# Designing a minibinder for an Arctia plantaginis MADF protein

The target, from a MADF domain-containing protein of Arctia plantaginis: MNEELLISLVQKYRELYDLGDPRYHDEQRRMNIWQEIAQILNETPANCKERWKRIRDNYRRAKKLRVTKSGQAATNIKPIRFDKELSFLSPFICNEHNKI

The starting binder, 73 residues long: MKRIKRIEYRIVQKIIRPLRRISIRIYRILIRKLKKSKNSEDSDKLWKLIDIVGDFFDKLFSILYKIREKLAQ

This is the structural model for those sequences.
């Protein structure tokens, strides 16, 4: 599936990545959004959601690795896939850097 | 046969609202804990828990809405 397009579609729907807005936590709305994304990508909603979770988790893990492992590990770390496209996630996955 | 389907429809409809309220409360608790987390290990555990809870409720509501639509026919 087109992962770059998936990322851009998810970015448009804050409800899929911003857990702090309970008005957007309507599961029916989330289900409708995944159905819309799946139709655009010609995929199943389940496949789109699972692929997004892997993309998000890989990004979160890659960002954490770069913060916690400097020096030797930094020379062997792969480039973060979709770093620019996923930059909108940083406030929602790295809350320890922004004390609230 | 139609009486049974009508009863099942009402049961499903009455279950959905309380479950949604429970899911919202659980998410609020998890988000509050995530904001209070002091290290990346706690943050990772909370994100895993958020995904598990989210998958559970998403699957649960998908099934309930599918059943309700069949019973409304």
């Amino acid at each position: 599936m087109n992962e770059e397009l998936l990322i851009s579609l998810v970015q448009k729907y804050r409800e899929l990545y911003d857990l702090g807005d309970p008005r957007y936590h309507d599961e029916q709305r989330r289900m409708n959004i995944w159905q819309e994304i799946a139709q655009i990508l010609n995929e199943t909603p389940a496949n789109c959601k699972e692929r997004w979770k892997r993309i998000r988790d890989n990004y979160r893990r890659a960002k954490k690795l770069r913060v916690t492992k400097s020096g030797q590990a930094a020379t062997n770390i792969k480039p973060i896939r979709f770093d620019k496209e996923l930059s909108f996630l940083s406030p929602f996955i790295c809350n320890e850097h922004n004390k609230i | 046969m139609k009486r049974i389907k009508r009863i099942e429809y009402r049961i499903v409809q009455k279950i959905i609202r309380p479950l949604r309220r429970i899911s919202i409360r659980i998410y609020r608790i998890l988000i509050r804990k995530l904001k209070k987390s002091k290290n990346s290990e706690d943050s990772d555990k909370l994100w895993k828990l958020i995904d598990i809870v989210g998958d559970f409720f998403d699957k649960l509501f998908s099934i309930l809405y599918k059943i309700r639509e069949k019973l409304a026919q």

The site is mostly helical. It includes a charged face (target R30, K49, K53, R56 and R60), a hydrophobic patch (target L19 and I93), and a stretch running from target Y24 to M31. The binder meets it with two helices.

All structures and binding outcomes here are computer predictions, not measurements. Each step is compared with the working design, the best so far. Residues belong to the binder unless marked as the target's.

## Step 1

Should I worry that R20K/S37L might wreck binding?

No, predicted binding is about the same. In helix 1, R20 forms a salt bridge with target E27 and S37 grazes target N95. The variant cannot be placed reliably, so whether lysine keeps the bridge is unknown. Neither substitution is kept.

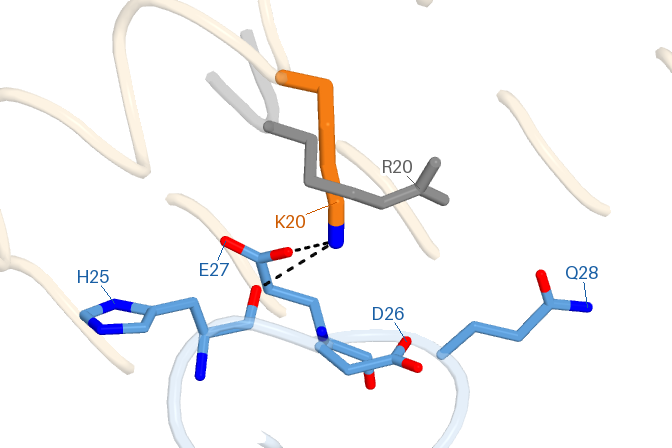
R20K near target H25, D26, E27 and Q28, with the old side chain gray, the new one orange and target residues blue. Throughout, dashed lines are the polar contacts of just the one model drawn; some don't hold up in repeat predictions, and the text doesn't count them.

## Step 2

How would Y27K change the interaction with the target?

It is predicted to strengthen it. The helix 1 tyrosine rests against target H25, whereas lysine forms a salt bridge with target E27. That pairing may outweigh the nearby positive charge of target R30 and the loss of I50's contact with target L19. Y27K enters the working design.

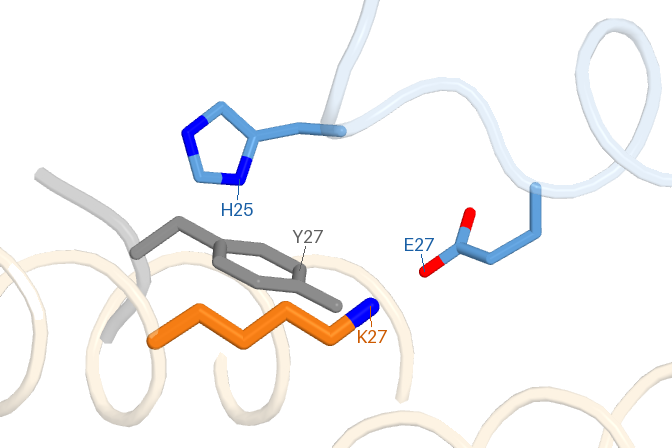
Y27K with target H25 and E27.

## Step 3

Is the interaction likely to be reinforced by F56Y/D58E/S62K?

No, the model leaves it much as it is. In helix 2, position 56 makes no lasting contact either way. E58 keeps the aspartate's bridge to target K49 but loses the one to target R30, and both E58 and K62 lie against target M31. Gains and losses may cancel, and the set is dropped.

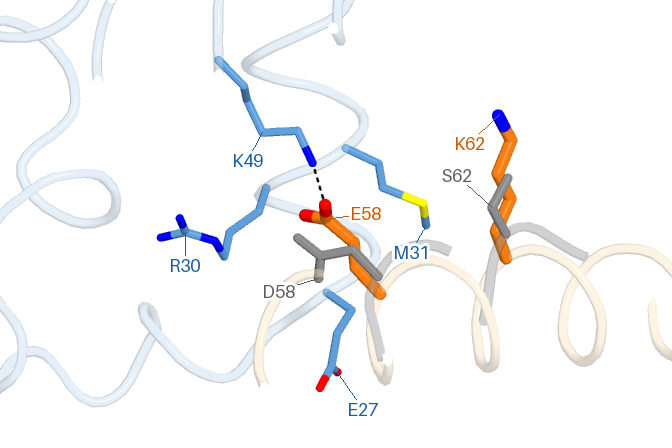
D58E/S62K with target E27, R30, M31 and K49.

## Step 4

Is there reason to fear that R20G will damage binding?

Yes, binding is predicted to worsen. R20 bridges to target E27 and hydrogen-bonds to the backbone of target H25. Glycine can supply neither side-chain contact and tends to loosen helices, either of which could explain the loss. No reliable arrangement emerges, and R20 stays.

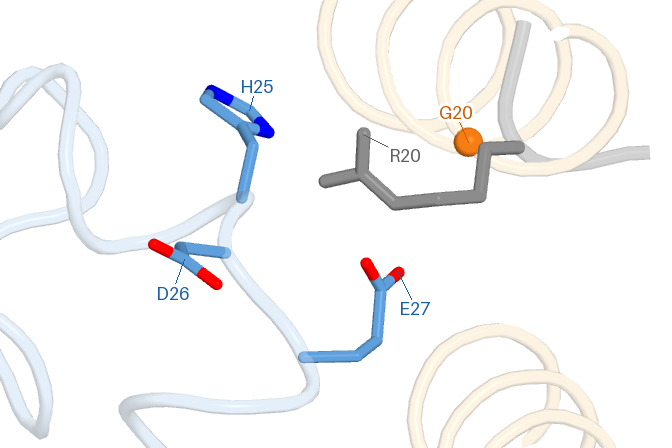
R20G with target H25, D26 and E27.

## Step 5

What would Y65F do to the interaction?

Very little, according to the prediction. Y65 in helix 2 lies against target Q28, and phenylalanine keeps that contact while adding target M31. The hydroxyl seems dispensable, but removing it brings no clear benefit here, so tyrosine stays.

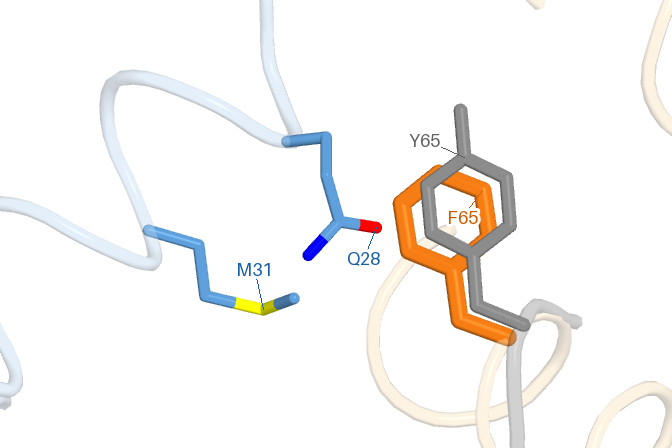
Y65F with target Q28 and M31.

## Step 6

Is K35H likely to reinforce the interaction?

No, predicted binding hardly moves. K35 in helix 1 only brushes target N95, and histidine brushes target N95 and H97. Such glancing contacts probably contribute little, and the working design is unchanged.

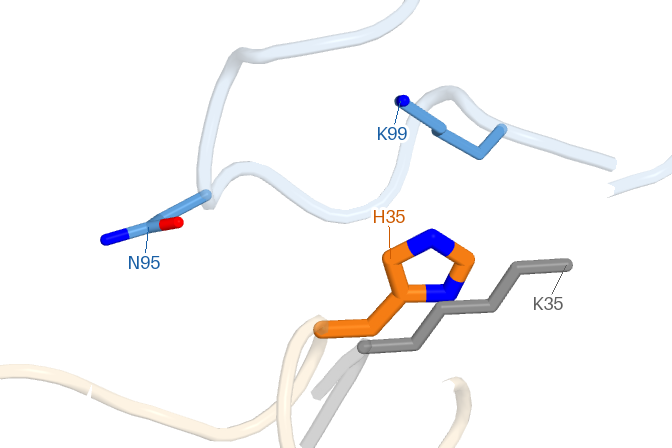
K35H with target N95 and K99.

## Step 7

Should I worry that K35L/S43Q/D51Q might wreck binding?

Yes, predicted binding falls sharply, and the variant's position becomes uncertain. K35 and S43 have little or no target contact, but D51 in helix 2 lies against target K53 and bridges to target R56. Losing its charge is a plausible cause, although the three effects cannot be separated. All are discarded.

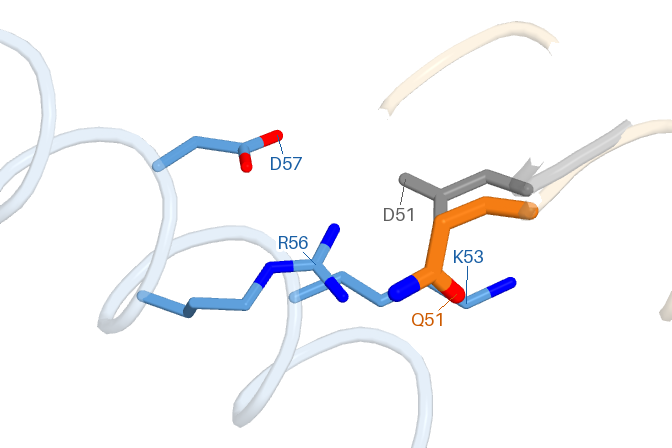
D51Q with target K53, R56 and D57, the variant overlaid on the earlier design's pose.

## Step 8

How would W47R change the interaction?

It is expected to weaken it greatly. W47 in helix 2 nestles against target L19, R56, R60 and I93. Arginine would replace that broad ring with a positive charge beside two target arginines, probably costing packing and adding repulsion. The model finds no convincing placement, and W47 stays.

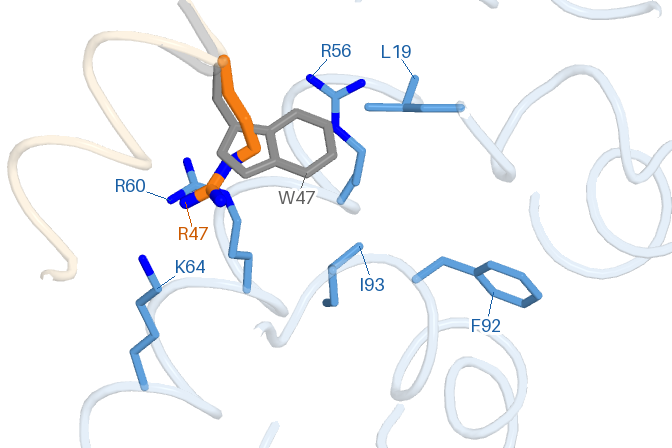
W47R with target L19, R56, R60, K64, F92 and I93, the variant overlaid on the earlier design's pose.

## Step 9

Is the interaction likely to be reinforced by R20Y/I31L?

No, the prediction has it undermined. Tyrosine cannot reproduce R20's salt bridge to target E27, and leucine reshapes a helix 1 side chain that fits against target L19 and Y24. With no dependable structure, either could be responsible. Neither is kept.

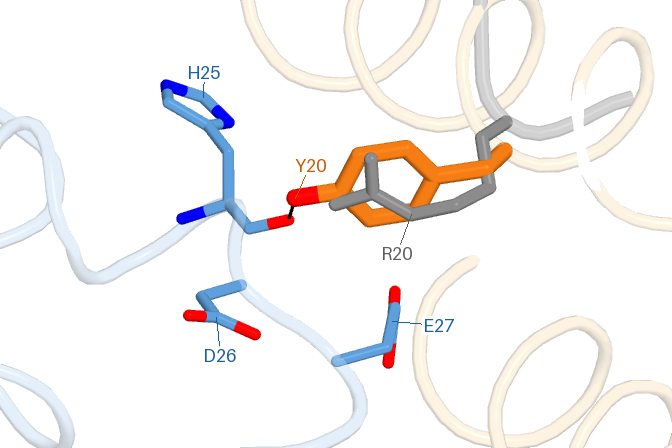
R20Y with target H25, D26 and E27.

## Step 10

Is there reason to fear that I24T/N39G/I50L will damage binding?

No, it should enhance predicted binding greatly. T24 keeps the isoleucine's contact with target H25. In the loop, where N39 has no lasting contact, G39 makes backbone hydrogen bonds with target K64 and C94, perhaps because glycine can adopt unusual backbone angles. L50 in helix 2 settles against target L19, which I50 only grazes. No single substitution can take the credit, and all three are carried forward.

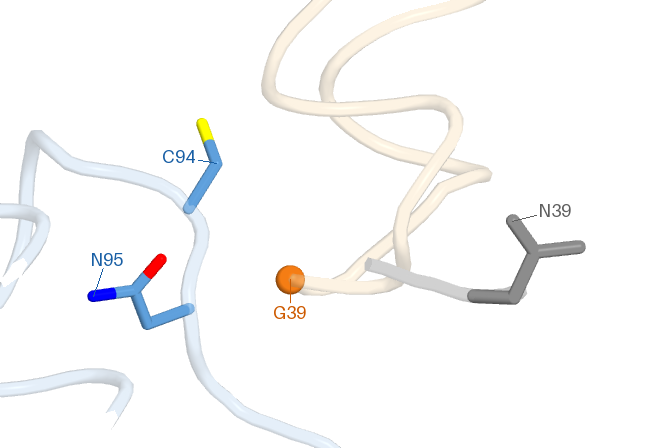
N39G with target C94 and N95, the old binder overlaid on the new pose.

## Step 11

What would Y65F do to the interaction now?

It is predicted to strengthen it. Y65 now contacts target Q28 and M31, and phenylalanine adds target E27. Elsewhere, R68 gains a hydrogen bond to target Q28, while K27 loses its bridge to target E27. The contrast with step 5 suggests that a substitution's value depends on the rest of the binder. Y65F is kept.

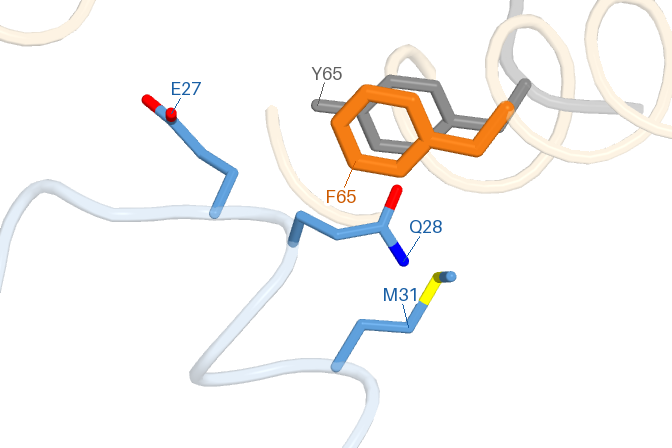
Y65F with target E27, Q28 and M31.

## Step 12

Is T24K/S40W/F65Q likely to reinforce the interaction?

No, it is predicted to undermine it severely. K24 still meets target H25. In the loop, W40 lies against target R60, K63 and K64 but lacks the serine's backbone hydrogen bond to target K64. Q65 trades the ring's packing for a hydrogen bond to target Q28, and R20 and R68 lose hydrogen bonds too. The new contacts apparently fail to compensate, and the set is dropped.

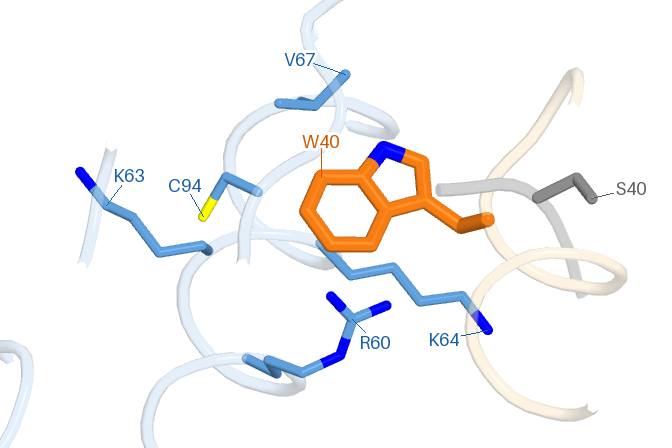
S40W with target R60, K63, K64, V67 and C94.

## Step 13

Should I worry that R20Q/G54D might wreck binding?

No, binding is predicted to improve. Q20 gives up the arginine's salt bridge and its bond to target H25, but hydrogen-bonds to target E27. In helix 2, where G54 has no lasting contact, D54 bridges to target R30 and K49. L34 also gains contact with target C94. The added acid is a plausible source of the gain, though it is not tested alone. Both substitutions join the working design.

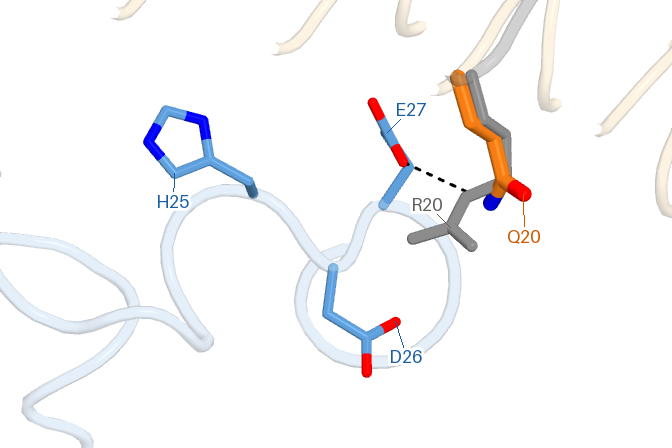
R20Q with target H25, D26 and E27.

## Step 14

How would K35H/S40V/E69A change the interaction?

The model expects it to weaken. Positions 35 and 69 make at most glancing contacts. V40 touches target K64, but the backbone hydrogen bonds from positions 39 and 40 to that residue vanish, as do the contacts of L34 and K38 with target C94 and E96. A disturbed loop may outweigh D44's new bridge to target R61. Nothing is kept.

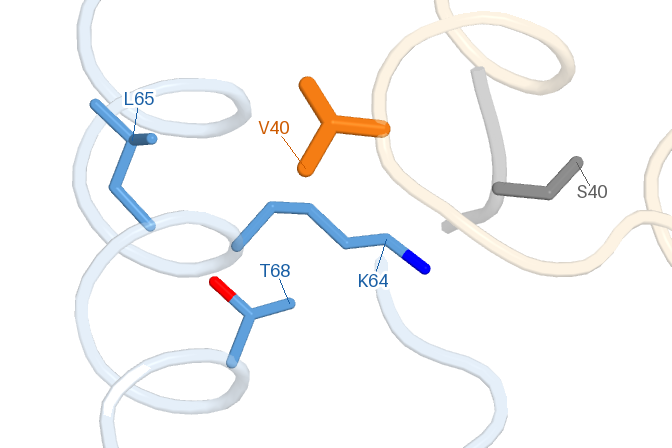
S40V with target K64, L65 and T68.

## Step 15

Is the interaction likely to be reinforced by K27L/L50E?

No, predicted binding drops steeply, with no trustworthy placement. K27 by now only skims target H25 and E27, whereas L50 sits against target L19. Putting a charge on that hydrophobic patch is the likelier culprit, though the pair is only tested together. Both are discarded.

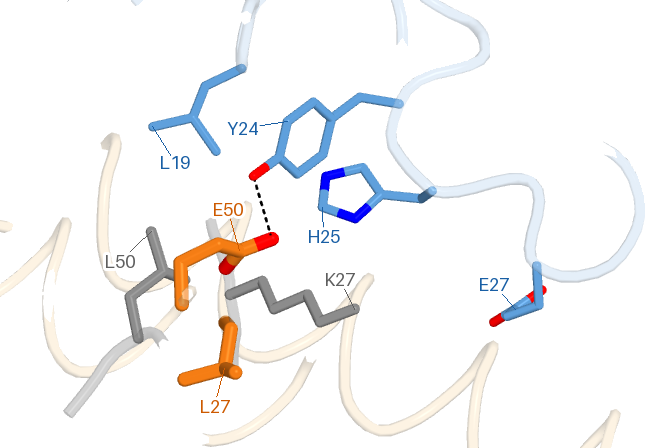
K27L/L50E with target L19, Y24, H25 and E27.

## Step 16

Is there reason to fear that K14R/K35H will damage binding?

Yes, binding is predicted to worsen. Position 14 in helix 1 makes no lasting contact either way. K35 grazes target C94, while H35 leans on target N95, and both L34 and G39 lose their contacts with target C94. Histidine, harmless in step 6, may disturb contacts that have formed since, though K14R could contribute. Neither is kept.

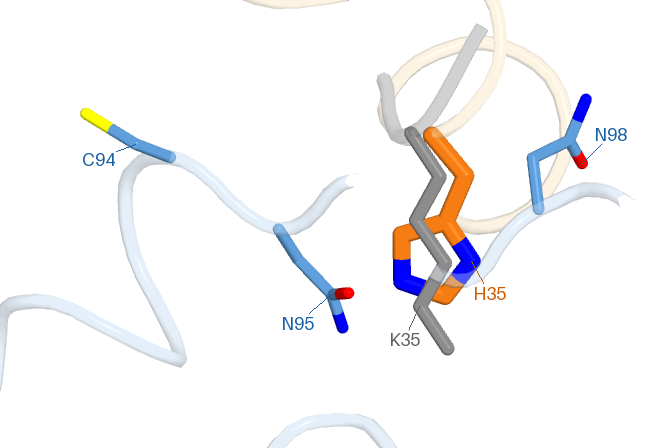
K35H with target C94, N95 and N98.

## Step 17

What would Q20K/T24Y/R28Y do to the interaction?

It is predicted to weaken it greatly. In helix 1, K20 replaces a hydrogen bond to target E27 with a salt bridge, and positions 24 and 28 keep their contacts with target H25. G39 loses its backbone bond to target C94, but these changes do not clearly explain so large a drop. The set is rejected.

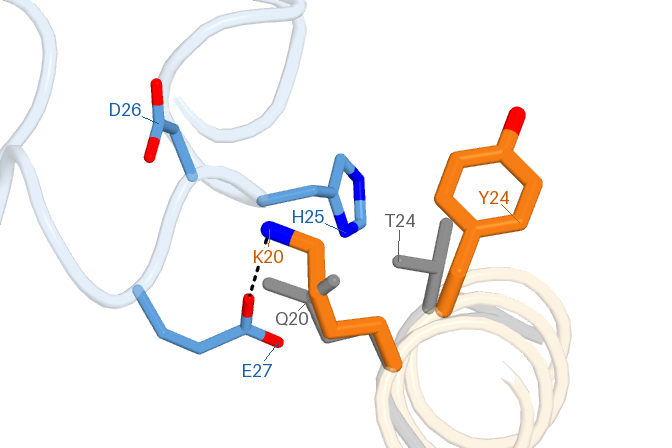
Q20K/T24Y with target H25, D26 and E27.

## What this target wants

The best design, from step 13: MKRIKRIEYRIVQKIIRPLQRISTRIKRILIRKLKKSKGSEDSDKLWKLLDIVDDFFDKLFSILFKIREKLAQ

It carries R20Q/I24T/Y27K/N39G/I50L/G54D/Y65F. Its interface is modelled with confidence, and its predicted binding is far better than that of the start.

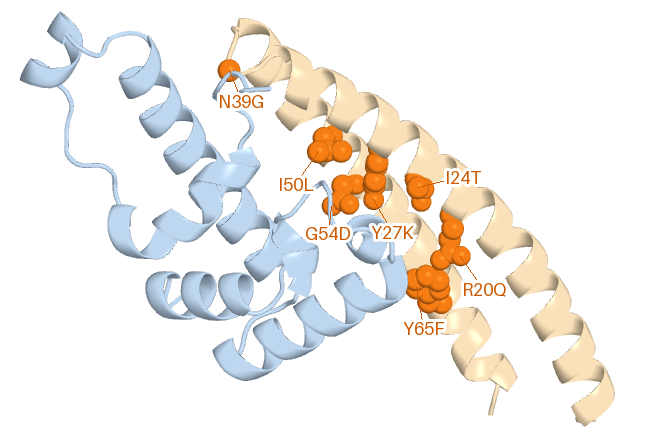
The final complex, with the target pale blue, the binder pale orange and side chains that differ from the start as orange spheres.

The predictions favor a hydrophobic center, with tryptophan at 47, leucine at 50 and isoleucine at 31 gathered around target L19. Alongside it they favor acids facing the target's positive charges: D44 for target R60 and K64, D51 for target R56, D54 for target R30 and K49, D55 for target K53, and D58 for target K49.

At one end, the favored loop has small residues, G39 and S40, whose backbone bonds to target K64 and C94. At the other, F61 and F65 supply aromatic packing around target E27, Q28 and M31, and R68 hydrogen-bonds to target Q28. Position 20 seems to suit a flexible hydrogen-bond donor for target E27, with no need for a charge.

The predictions argue against arginine at 47 and glycine at 20. Less certainly, because these come with other substitutions, they disfavor a charge at 50, removing the acid at 51, larger residues at 40, losing the ring at 65, and histidine at 35 once the loop is engaged.